# Swapping side chains on a nanobody against a LytR/AlgR regulator

The target is a LytR/AlgR family response regulator transcription factor from Ekhidna sp.

Target sequence: MIRILVVEDEALVAQRLIRFIREGDDHPKEIYHIQSLDAAESYLSNHTVDLLFLDLNLHGKQGFNLLKSFVDKNFHTIIVSAYTDKAIEAFEYGVLDYICKPFTKERIRKALARFSSNGTTGSGSTTHLAVRIKNELKFIPLSEVSYLQAASIYSELVLMNGTKYVYDKPLNSLMQILPEHYKRVHRSYAVDVARIESIVKVKHNTYEVQLTNGHALPISRSIRHELQDLLQMR

Starting nanobody, numbered sequentially along the chain: QVQLVETGGGLVQPGGSLRLSCTASGFTFNYGFLTWYRQAPGKQRELVAVIKAPSDKTNYTDSVRGRFTISRDNTKNMVYLQMNSLKPEDTAVYYCNVFSRSSWGQGTQVTVSS

Predicted complex (target, then binder):
Amino acid sequence: MIRILVVEDEALVAQRLIRFIREGDDHPKEIYHIQSLDAAESYLSNHTVDLLFLDLNLHGKQGFNLLKSFVDKNFHTIIVSAYTDKAIEAFEYGVLDYICKPFTKERIRKALARFSSNGTTGSGSTTHLAVRIKNELKFIPLSEVSYLQAASIYSELVLMNGTKYVYDKPLNSLMQILPEHYKRVHRSYAVDVARIESIVKVKHNTYEVQLTNGHALPISRSIRHELQDLLQMR
Amino acid sequence: QVQLVETGGGLVQPGGSLRLSCTASGFTFNYGFLTWYRQAPGKQRELVAVIKAPSDKTNYTDSVRGRFTISRDNTKNMVYLQMNSLKPEDTAVYYCNVFSRSSWGQGTQVTVSS
Repeated sequence: MIRILVVEDEALVAQRLIRFIREGDDHPKEIYHIQSLDAAESYLSNHTVDLLFLDLNLHGKQGFNLLKSFVDKNFHTIIVSAYTDKAIEAFEYGVLDYICKPFTKERIRKALARFSSNGTTGSGSTTHLAVRIKNELKFIPLSEVSYLQAASIYSELVLMNGTKYVYDKPLNSLMQILPEHYKRVHRSYAVDVARIESIVKVKHNTYEVQLTNGHALPISRSIRHELQDLLQMR
Repeated sequence: QVQLVETGGGLVQPGGSLRLSCTASGFTFNYGFLTWYRQAPGKQRELVAVIKAPSDKTNYTDSVRGRFTISRDNTKNMVYLQMNSLKPEDTAVYYCNVFSRSSWGQGTQVTVSS
């Protein structure tokens, strides 16, 4: 049973969205509809929700305030909005998908397919990170990211091919939206643990992890001890 | 949301065999370090075996090497520990886990007693 909250102030839009959600796959769904951000915030504080469909256009209030209030909760969010210029900000808050109005049945089916895949992870649902390059939006799949690096008040995404992009959040904030298999291995570095290939001593009590693509990162003492047990136990 | 469930424990005589299974919900065993630990009464939890996905490279603590085999099955999303030639000192609660995860399941009791 998937518990779904739809936050949309236009009843006809909500009815169409709910119909497409029910038709999008065969999973049993319990769908509740709320028309205001204030009521939605109260509902989310008192009820368990697995998936939120949120309209950013509600009553002069920014839907991002709702996202900020619940960034640490165990539900996924899909944004539905007429605004195309808000997509980069939405993905920075770790939304599962961003759907522009008017939406189609097929587009809703694709978003539900993402939920079904990510619902098995049990943590942050981010699959892409949005960056701005020369006034253009670029969506970077996490599958192309080799590691993440802290850079003061922002983060750097270092891709498999060595390309670097600036992400407009500090690494601590980014860790809150990344899937659970991302681990902060050092004060300045985070990585998908699946990419860790080996651990190498580089000098006096200093160790690095070697990633599958050849990149090397320093690691904290606690991470070193845990990885040494896993990689070198005999 | 991520849950790992251990099964297959039981009472067995010395020299016997057991096969432990680990199933996951909300997670897949396609990538990472997949582990078995054990905790005997009054002792700290200790690492027993590890398998690295997807390469399937394995490693074992010395006290079980040659007797225990860790494996995984992607199609069933399971990790296994085949325990042969069991000894009384193998008596413990056995837990599976993954490197990035800090929480533990209930485990499965293995008792080796005559």

Every structure and outcome here comes from computational prediction of the binding interface, not from measurement.

## Lys52 to Asn

The binder's Lys52, in CDR2, hydrogen-bonds to the backbone of target Ile196. How does swapping it to Asn affect predicted recognition?

Result: Recognition suffers, so the starting design remains the incumbent, our best so far.

The variant has no reliable pose. Asn can donate hydrogen bonds, but is probably too short to reach that backbone.

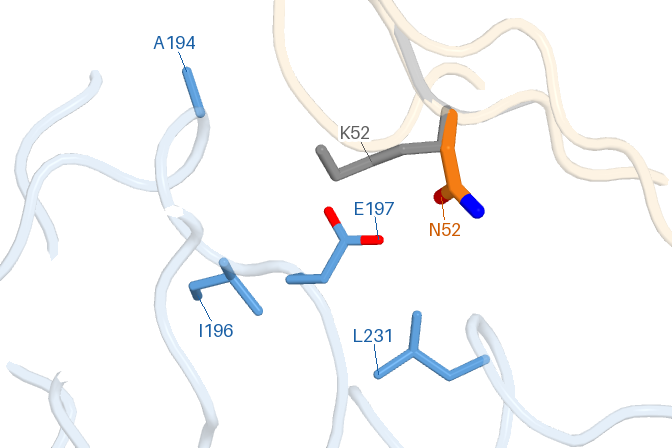
Lys52 to Asn on the earlier pose, with the old side chain gray, the new one orange and target Ala194, Ile196 and Glu197 blue. Each close-up shows one of several predicted models, with close polar atoms joined by dashes; only those that persist from model to model count as bonds in the text.

## Asn59 to Gln

Asn59, also in CDR2, rests on target Met233 and hydrogen-bonds to its backbone. Is Gln a predicted upgrade or downgrade?

Result: A downgrade.

No convincing pose emerges. Gln offers the same amide one carbon farther out, which may spoil a close fit.

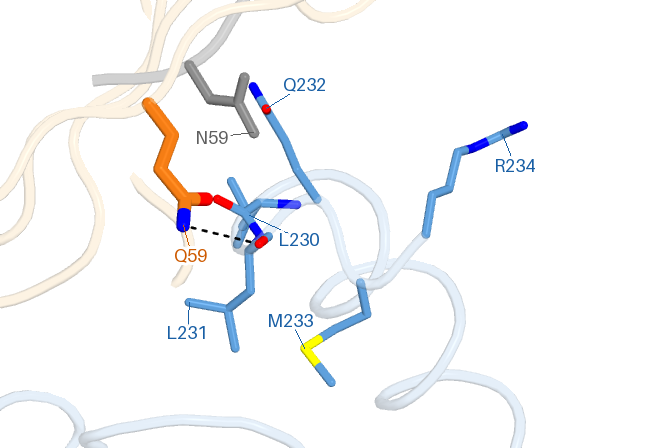
Asn59 to Gln near target Leu231, Met233 and Arg234.

## Ser100 to Pro

Ser100, in CDR3, only grazes target Glu180, His181, Lys183 and Val193. With Pro here, is binding predicted to be tighter or looser?

Result: Much tighter. This becomes the incumbent.

Pro100 nestles against target His181, Lys183 and Val193. Its ring probably supplies a compact nonpolar surface while stiffening the loop. The binder's Lys52 also gains a hydrogen bond to the target's Ala194 backbone, although contacts with target Ile223 and Arg234 are lost.

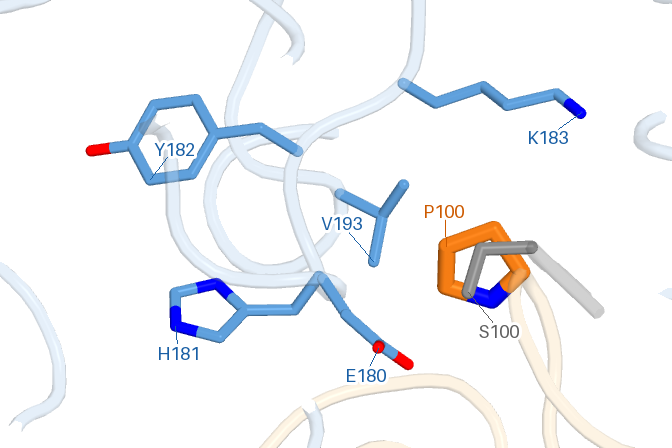
Ser100 to Pro beside target His181, Lys183 and Val193.

## Tyr31 to Gly, Phe99 to Asp and Pro100 to Asp

Tyr31, in CDR1, leans on target His181. In CDR3, Phe99 touches target Lys183, Val193, Glu226, Leu227 and Leu230, with Pro100 alongside. Do Gly31, Asp99 and Asp100 make a better predicted binder?

Result: No, a far worse one.

The pose becomes uncertain. Losing three rings and putting negative charge against a largely oily patch could each contribute.

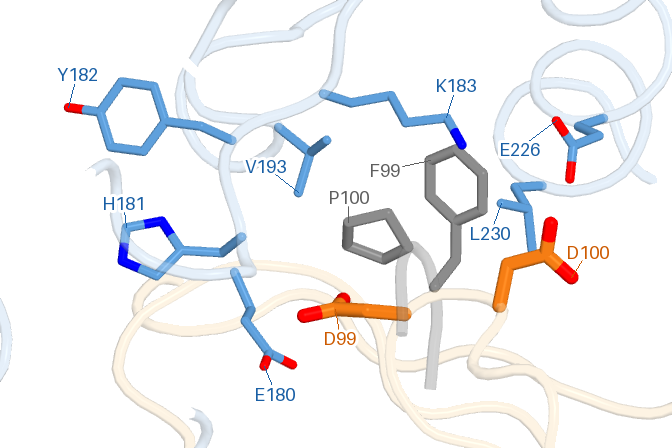
Phe99 to Asp and Pro100 to Asp on the earlier pose, near target Lys183, Val193, Glu226 and Leu230.

## Gly32 to Asn, Phe33 to Leu and Ala53 to His

The binder's Phe33 sits against target Val193, Leu230 and Leu231, while Gly32 skims target Val193 and Ala53 skims target Ala194. What do Asn32, Leu33 and His53 do to predicted recognition?

Result: It suffers badly.

No dependable pose is found. Leu may underfill the space Phe occupied, or the two enlarged residues may crowd the interface.

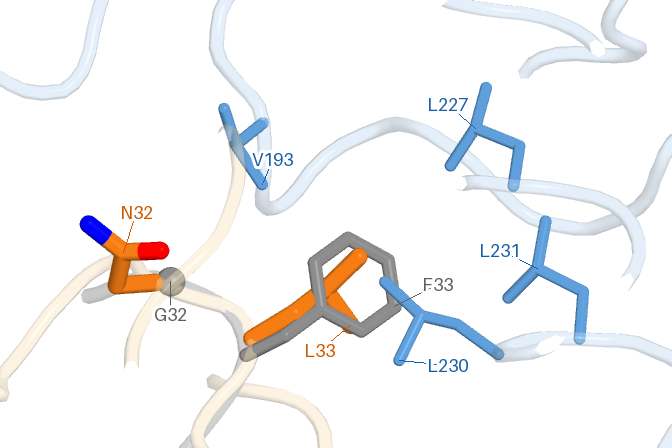
Gly32 to Asn and Phe33 to Leu near target Val193, Leu230 and Leu231.

## Lys52 to Arg, Pro54 to Asp and Ser102 to Asp

Lys52 hydrogen-bonds to the backbone of target Ala194 and Ile196. Pro54 brushes target Ala194, and Ser102 has no lasting target contact. Is the variant with Arg52, Asp54 and Asp102 a predicted upgrade or downgrade?

Result: An upgrade, and all three swaps carry forward.

Arg52 bonds to the target backbone at Val193 as well as Ala194 and Ile196, plausibly because its broad guanidinium tip can serve several carbonyls. Asp54 settles against target Ala194, Asp102 makes no steady contact, and the binder's Tyr31 gains a hydrogen bond to target Glu180. No single swap can claim the credit.

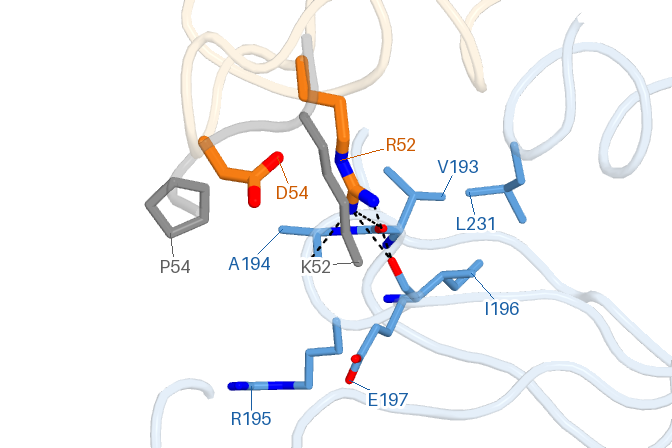
Lys52 to Arg and Pro54 to Asp beside target Val193, Ala194 and Ile196.

## Phe29 to Leu and Phe99 to Trp

Phe29 has no steady hold on the target, whereas Phe99 lies against target Lys183, Val193, Glu226, Leu227 and Leu230. Do Leu29 and Trp99 tighten or loosen predicted binding?

Result: They tighten it, and both join the incumbent.

Trp99 keeps those contacts, reaches target Ile196 and hydrogen-bonds to target Glu226, while Pro100 lets go of target His181. A larger ring with an NH seems suited to an oily site with an acidic edge. Leu29 makes no steady contact, but an indirect contribution cannot be excluded.

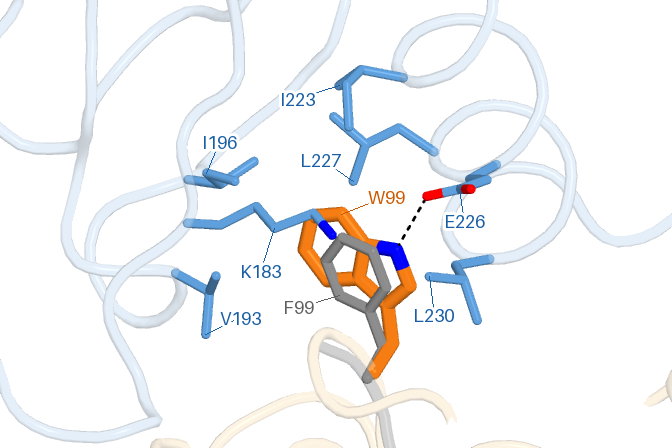
Phe99 to Trp among target Val193, Ile196, Glu226, Leu227 and Leu230.

## Tyr31 to Asn

Tyr31 now touches target Glu180 and His181, hydrogen-bonding to the former. Does Asn improve the binder in the prediction?

Result: No, it makes it much worse.

Asn31 keeps only the His181 contact, and Trp99 slips off target Ile196, though Pro100 regains target His181. Tyr's long ring probably provides both packing and the reach to Glu180.

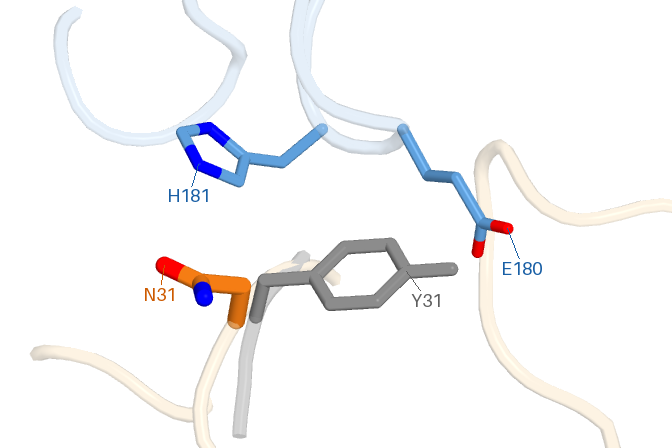
Tyr31 to Asn beside target Glu180 and His181.

## Pro100 to Tyr

Pro100 rests on target Lys183 and Val193. How does predicted recognition respond to Tyr?

Result: It suffers.

Tyr100 touches target Glu180, His181 and Val193 but leaves Lys183. The binder's Tyr31 trades target Glu180 for Asp192 and Val193, and Arg52 loses its bond to target Val193. The bulky ring seems to gain contacts at its neighbours' expense.

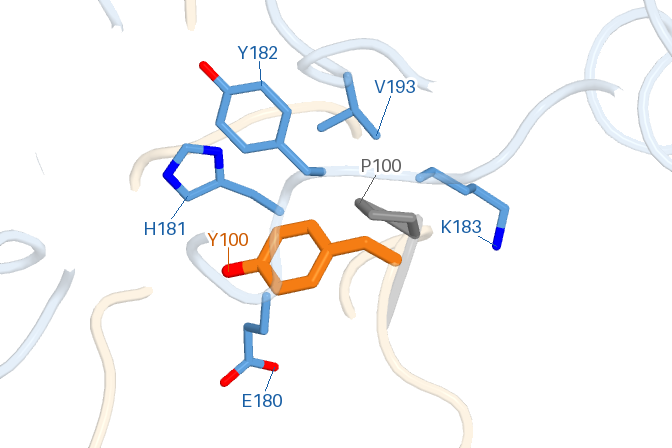
Pro100 to Tyr near target Glu180, His181, Lys183 and Val193.

## Arg52 to Ser

Arg52 holds the target backbone at Val193, Ala194 and Ile196. Is Ser a step up or down for predicted binding?

Result: A long step down.

The model finds no trustworthy pose. As with Asn earlier, a short, neutral side chain probably cannot replace a long, positive donor.

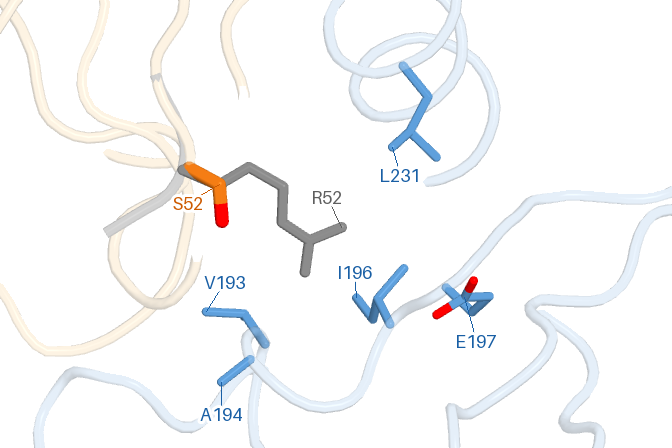
Arg52 to Ser on the earlier pose, near target Val193, Ala194 and Ile196.

## Tyr31 to Leu and Phe33 to Leu

Tyr31 engages target Glu180 and His181, and Phe33 lies on target Leu230 and Leu231. With Leu at both positions, should we expect tighter or looser binding?

Result: Far looser.

The binder has no clear placement. Leu is nonpolar, but lacks a flat aromatic face and Tyr's hydroxyl. Either swap could be responsible.

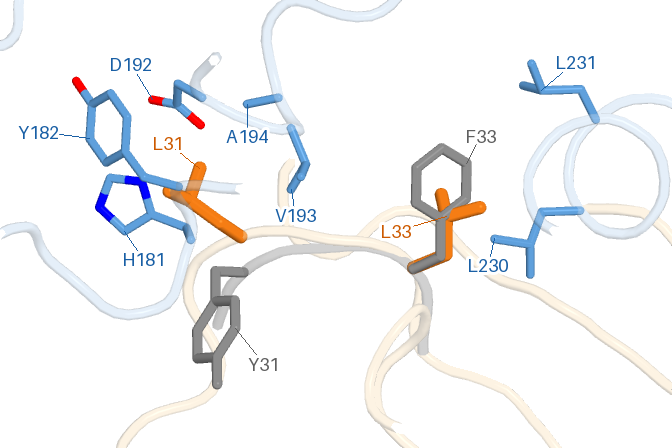
Tyr31 to Leu and Phe33 to Leu on the earlier pose, near target His181, Leu230 and Leu231.

## Phe27 to Leu and Asn59 to Tyr

The binder's Phe27 just brushes target Glu180, and Asn59 rests on target Met233. Do Leu27 and Tyr59 give a better predicted binder?

Result: No, a much poorer one.

Both keep those contacts, but the pose shifts. Tyr31 loses its bond to target Glu180, which the binder's Thr28 backbone picks up. Phe33 moves from target Leu231 toward Met233 and Arg234, and framework Leu47 leaves target Asp229. Tyr's bulk may drive the shift, though it is not tested alone.

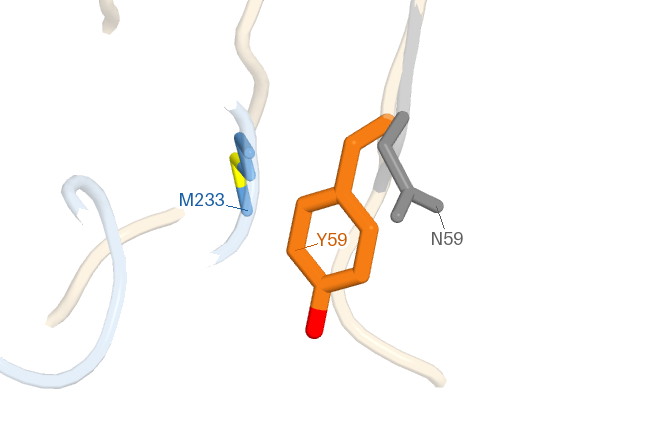
Asn59 to Tyr beside target Met233, with the old binder laid onto the new pose.

## Phe27 to Val, Arg52 to Gly and Asn59 to Glu

Phe27 skims target Glu180, Arg52 bonds to the target backbone around Ala194, and Asn59 touches target Met233. What happens to predicted recognition with Val27, Gly52 and Glu59?

Result: It falls sharply.

No pose is convincing. Given the Ser52 result, removing Arg may be explanation enough, so we learn little about the other swaps.

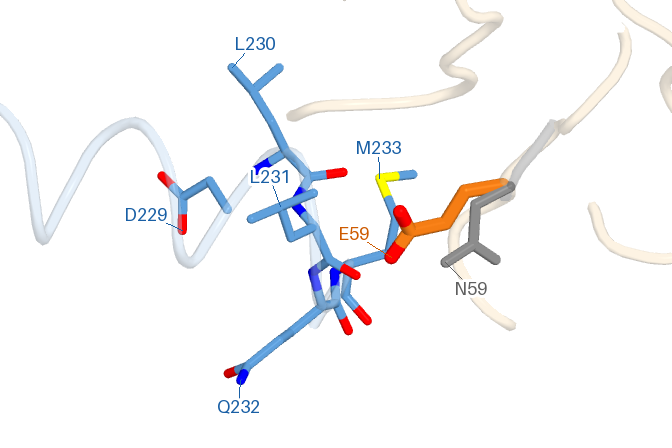
Asn59 to Glu on the earlier pose, near target Asp229, Leu230 and Met233.

## Phe27 to Arg and Phe33 to Tyr

Phe27 lies at the fringe by target Glu180, while Phe33 presses on target Leu230 and Leu231. Are Arg27 and Tyr33 a predicted upgrade or downgrade?

Result: A large downgrade.

The pose is unresolved. Tyr may push a hydroxyl among oily side chains, or losing Phe27 may disturb CDR1.

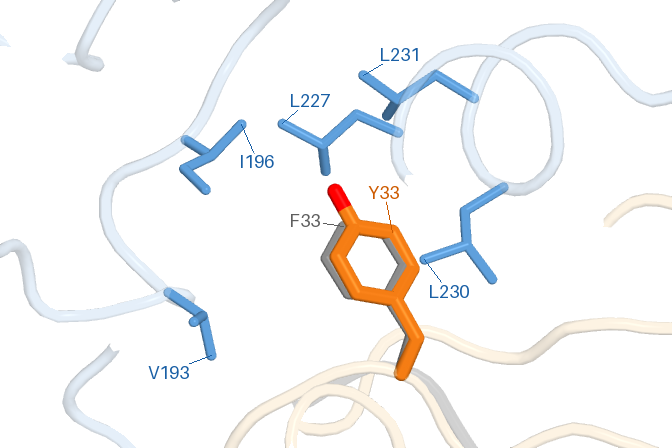
Phe33 to Tyr on the earlier pose, near target Ile196, Leu230 and Leu231.

## Thr35 to Phe and Asn59 to Glu

The binder's Thr35 grazes target Leu230, and Asn59 sits on target Met233. Do Phe35 and Glu59 make the modelled binding tighter or looser?

Result: Much looser.

The prediction cannot settle on a pose. Phe may not fit, and Glu has the length of the unfavorable Gln plus a charge.

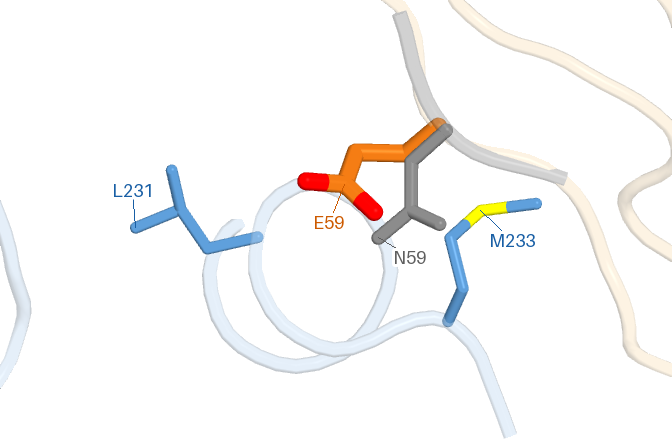
Asn59 to Glu on the earlier pose, beside target Leu231 and Met233.

## Arg52 to Trp and Trp99 to Arg

Arg52 bonds to the target backbone, and Trp99 fills the site around target Val193, Ile196, Leu227 and Leu230. Does exchanging their side chains make a better predicted binder?

Result: No, a far weaker one.

No credible pose remains. Trp probably cannot reproduce Arg's hydrogen bonding, while Arg brings charge into mostly nonpolar surroundings.

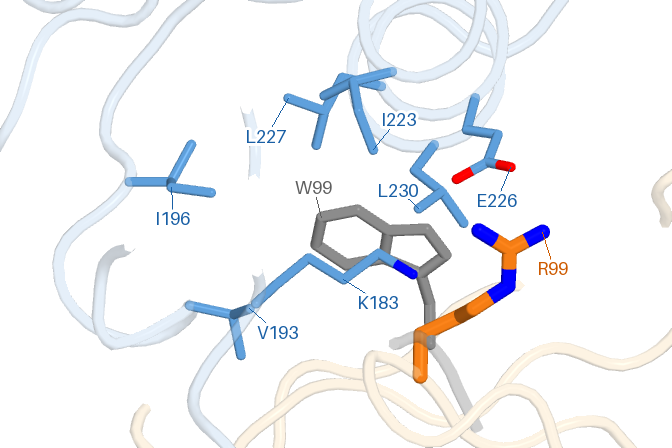
Trp99 to Arg on the earlier pose, among target Val193, Glu226, Leu227 and Leu230.

## Asn59 to Ser and Pro100 to Ala

Asn59 touches target Met233, and Pro100 touches target Lys183 and Val193. How does predicted recognition fare with Ser59 and Ala100?

Result: It suffers greatly.

Ser59 hydrogen-bonds to the target's Met233 backbone, and the binder's Tyr60 and Arg65 engage target Arg234. However, Ala100 trades target Val193 for His181, Tyr31 loses target Glu180, and Arg52 loses target Val193. Those last two losses also accompany Tyr100, suggesting that Pro helps position its neighbours, though Ser59 may share the blame.

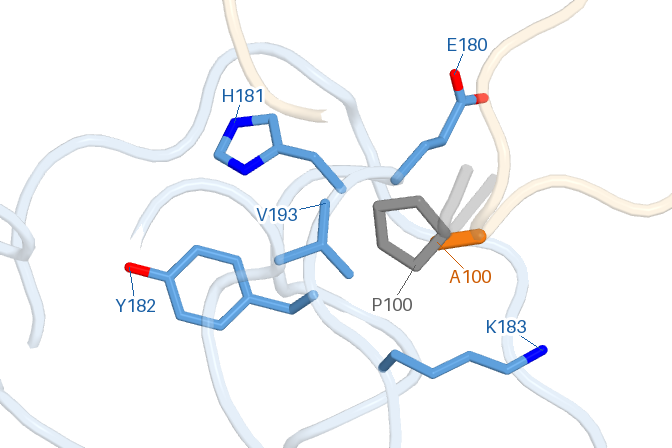
Pro100 to Ala near target His181, Lys183 and Val193, with the old binder laid onto the new pose.

## What this target wants

The best design carries Phe29 to Leu, Lys52 to Arg, Pro54 to Asp, Phe99 to Trp, Ser100 to Pro and Ser102 to Asp. Its interface is confidently modelled, and it is predicted to bind far better than the start.

Final sequence: QVQLVETGGGLVQPGGSLRLSCTASGFTLNYGFLTWYRQAPGKQRELVAVIRADSDKTNYTDSVRGRFTISRDNTKNMVYLQMNSLKPEDTAVYYCNVWPRDSWGQGTQVTVSS

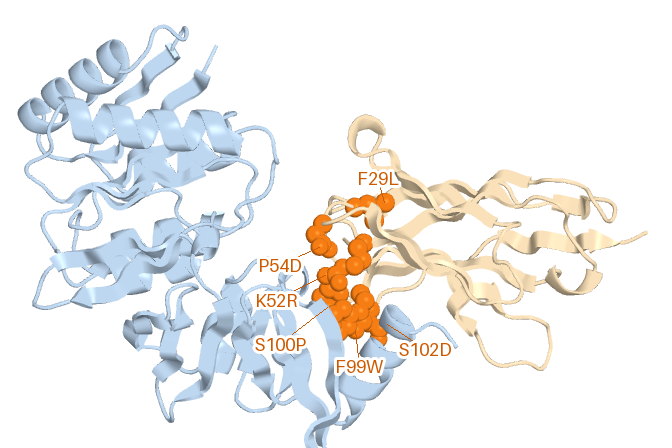
The final complex, with the target pale blue, the binder pale orange and the changed side chains as orange spheres.

The predictions favor aromatic rings on the target's nonpolar patch: Trp99 against Val193, Ile196, Leu227 and Leu230, with a hydrogen bond to Glu226, and Phe33 against Leu230 and Leu231. They favor a long, positive donor at binder position 52 for the target backbone at Val193, Ala194 and Ile196, and compact, rigid Pro at position 100 against target Lys183 and Val193.

At one edge, Tyr31 reaches target Glu180, which also forms a salt bridge with the binder's Arg101. At the other, the binder's Leu47, Val50 and Asn59 surround target Met233. Of these, only Asn59 is varied, and no variant replacing it comes out ahead.

The predictions argue against short residues at binder positions 31 and 52, Gln at 59 and bulk at 100. Charge at 99 and replacements for Phe33 also look unfavorable, though that evidence comes only from combined swaps.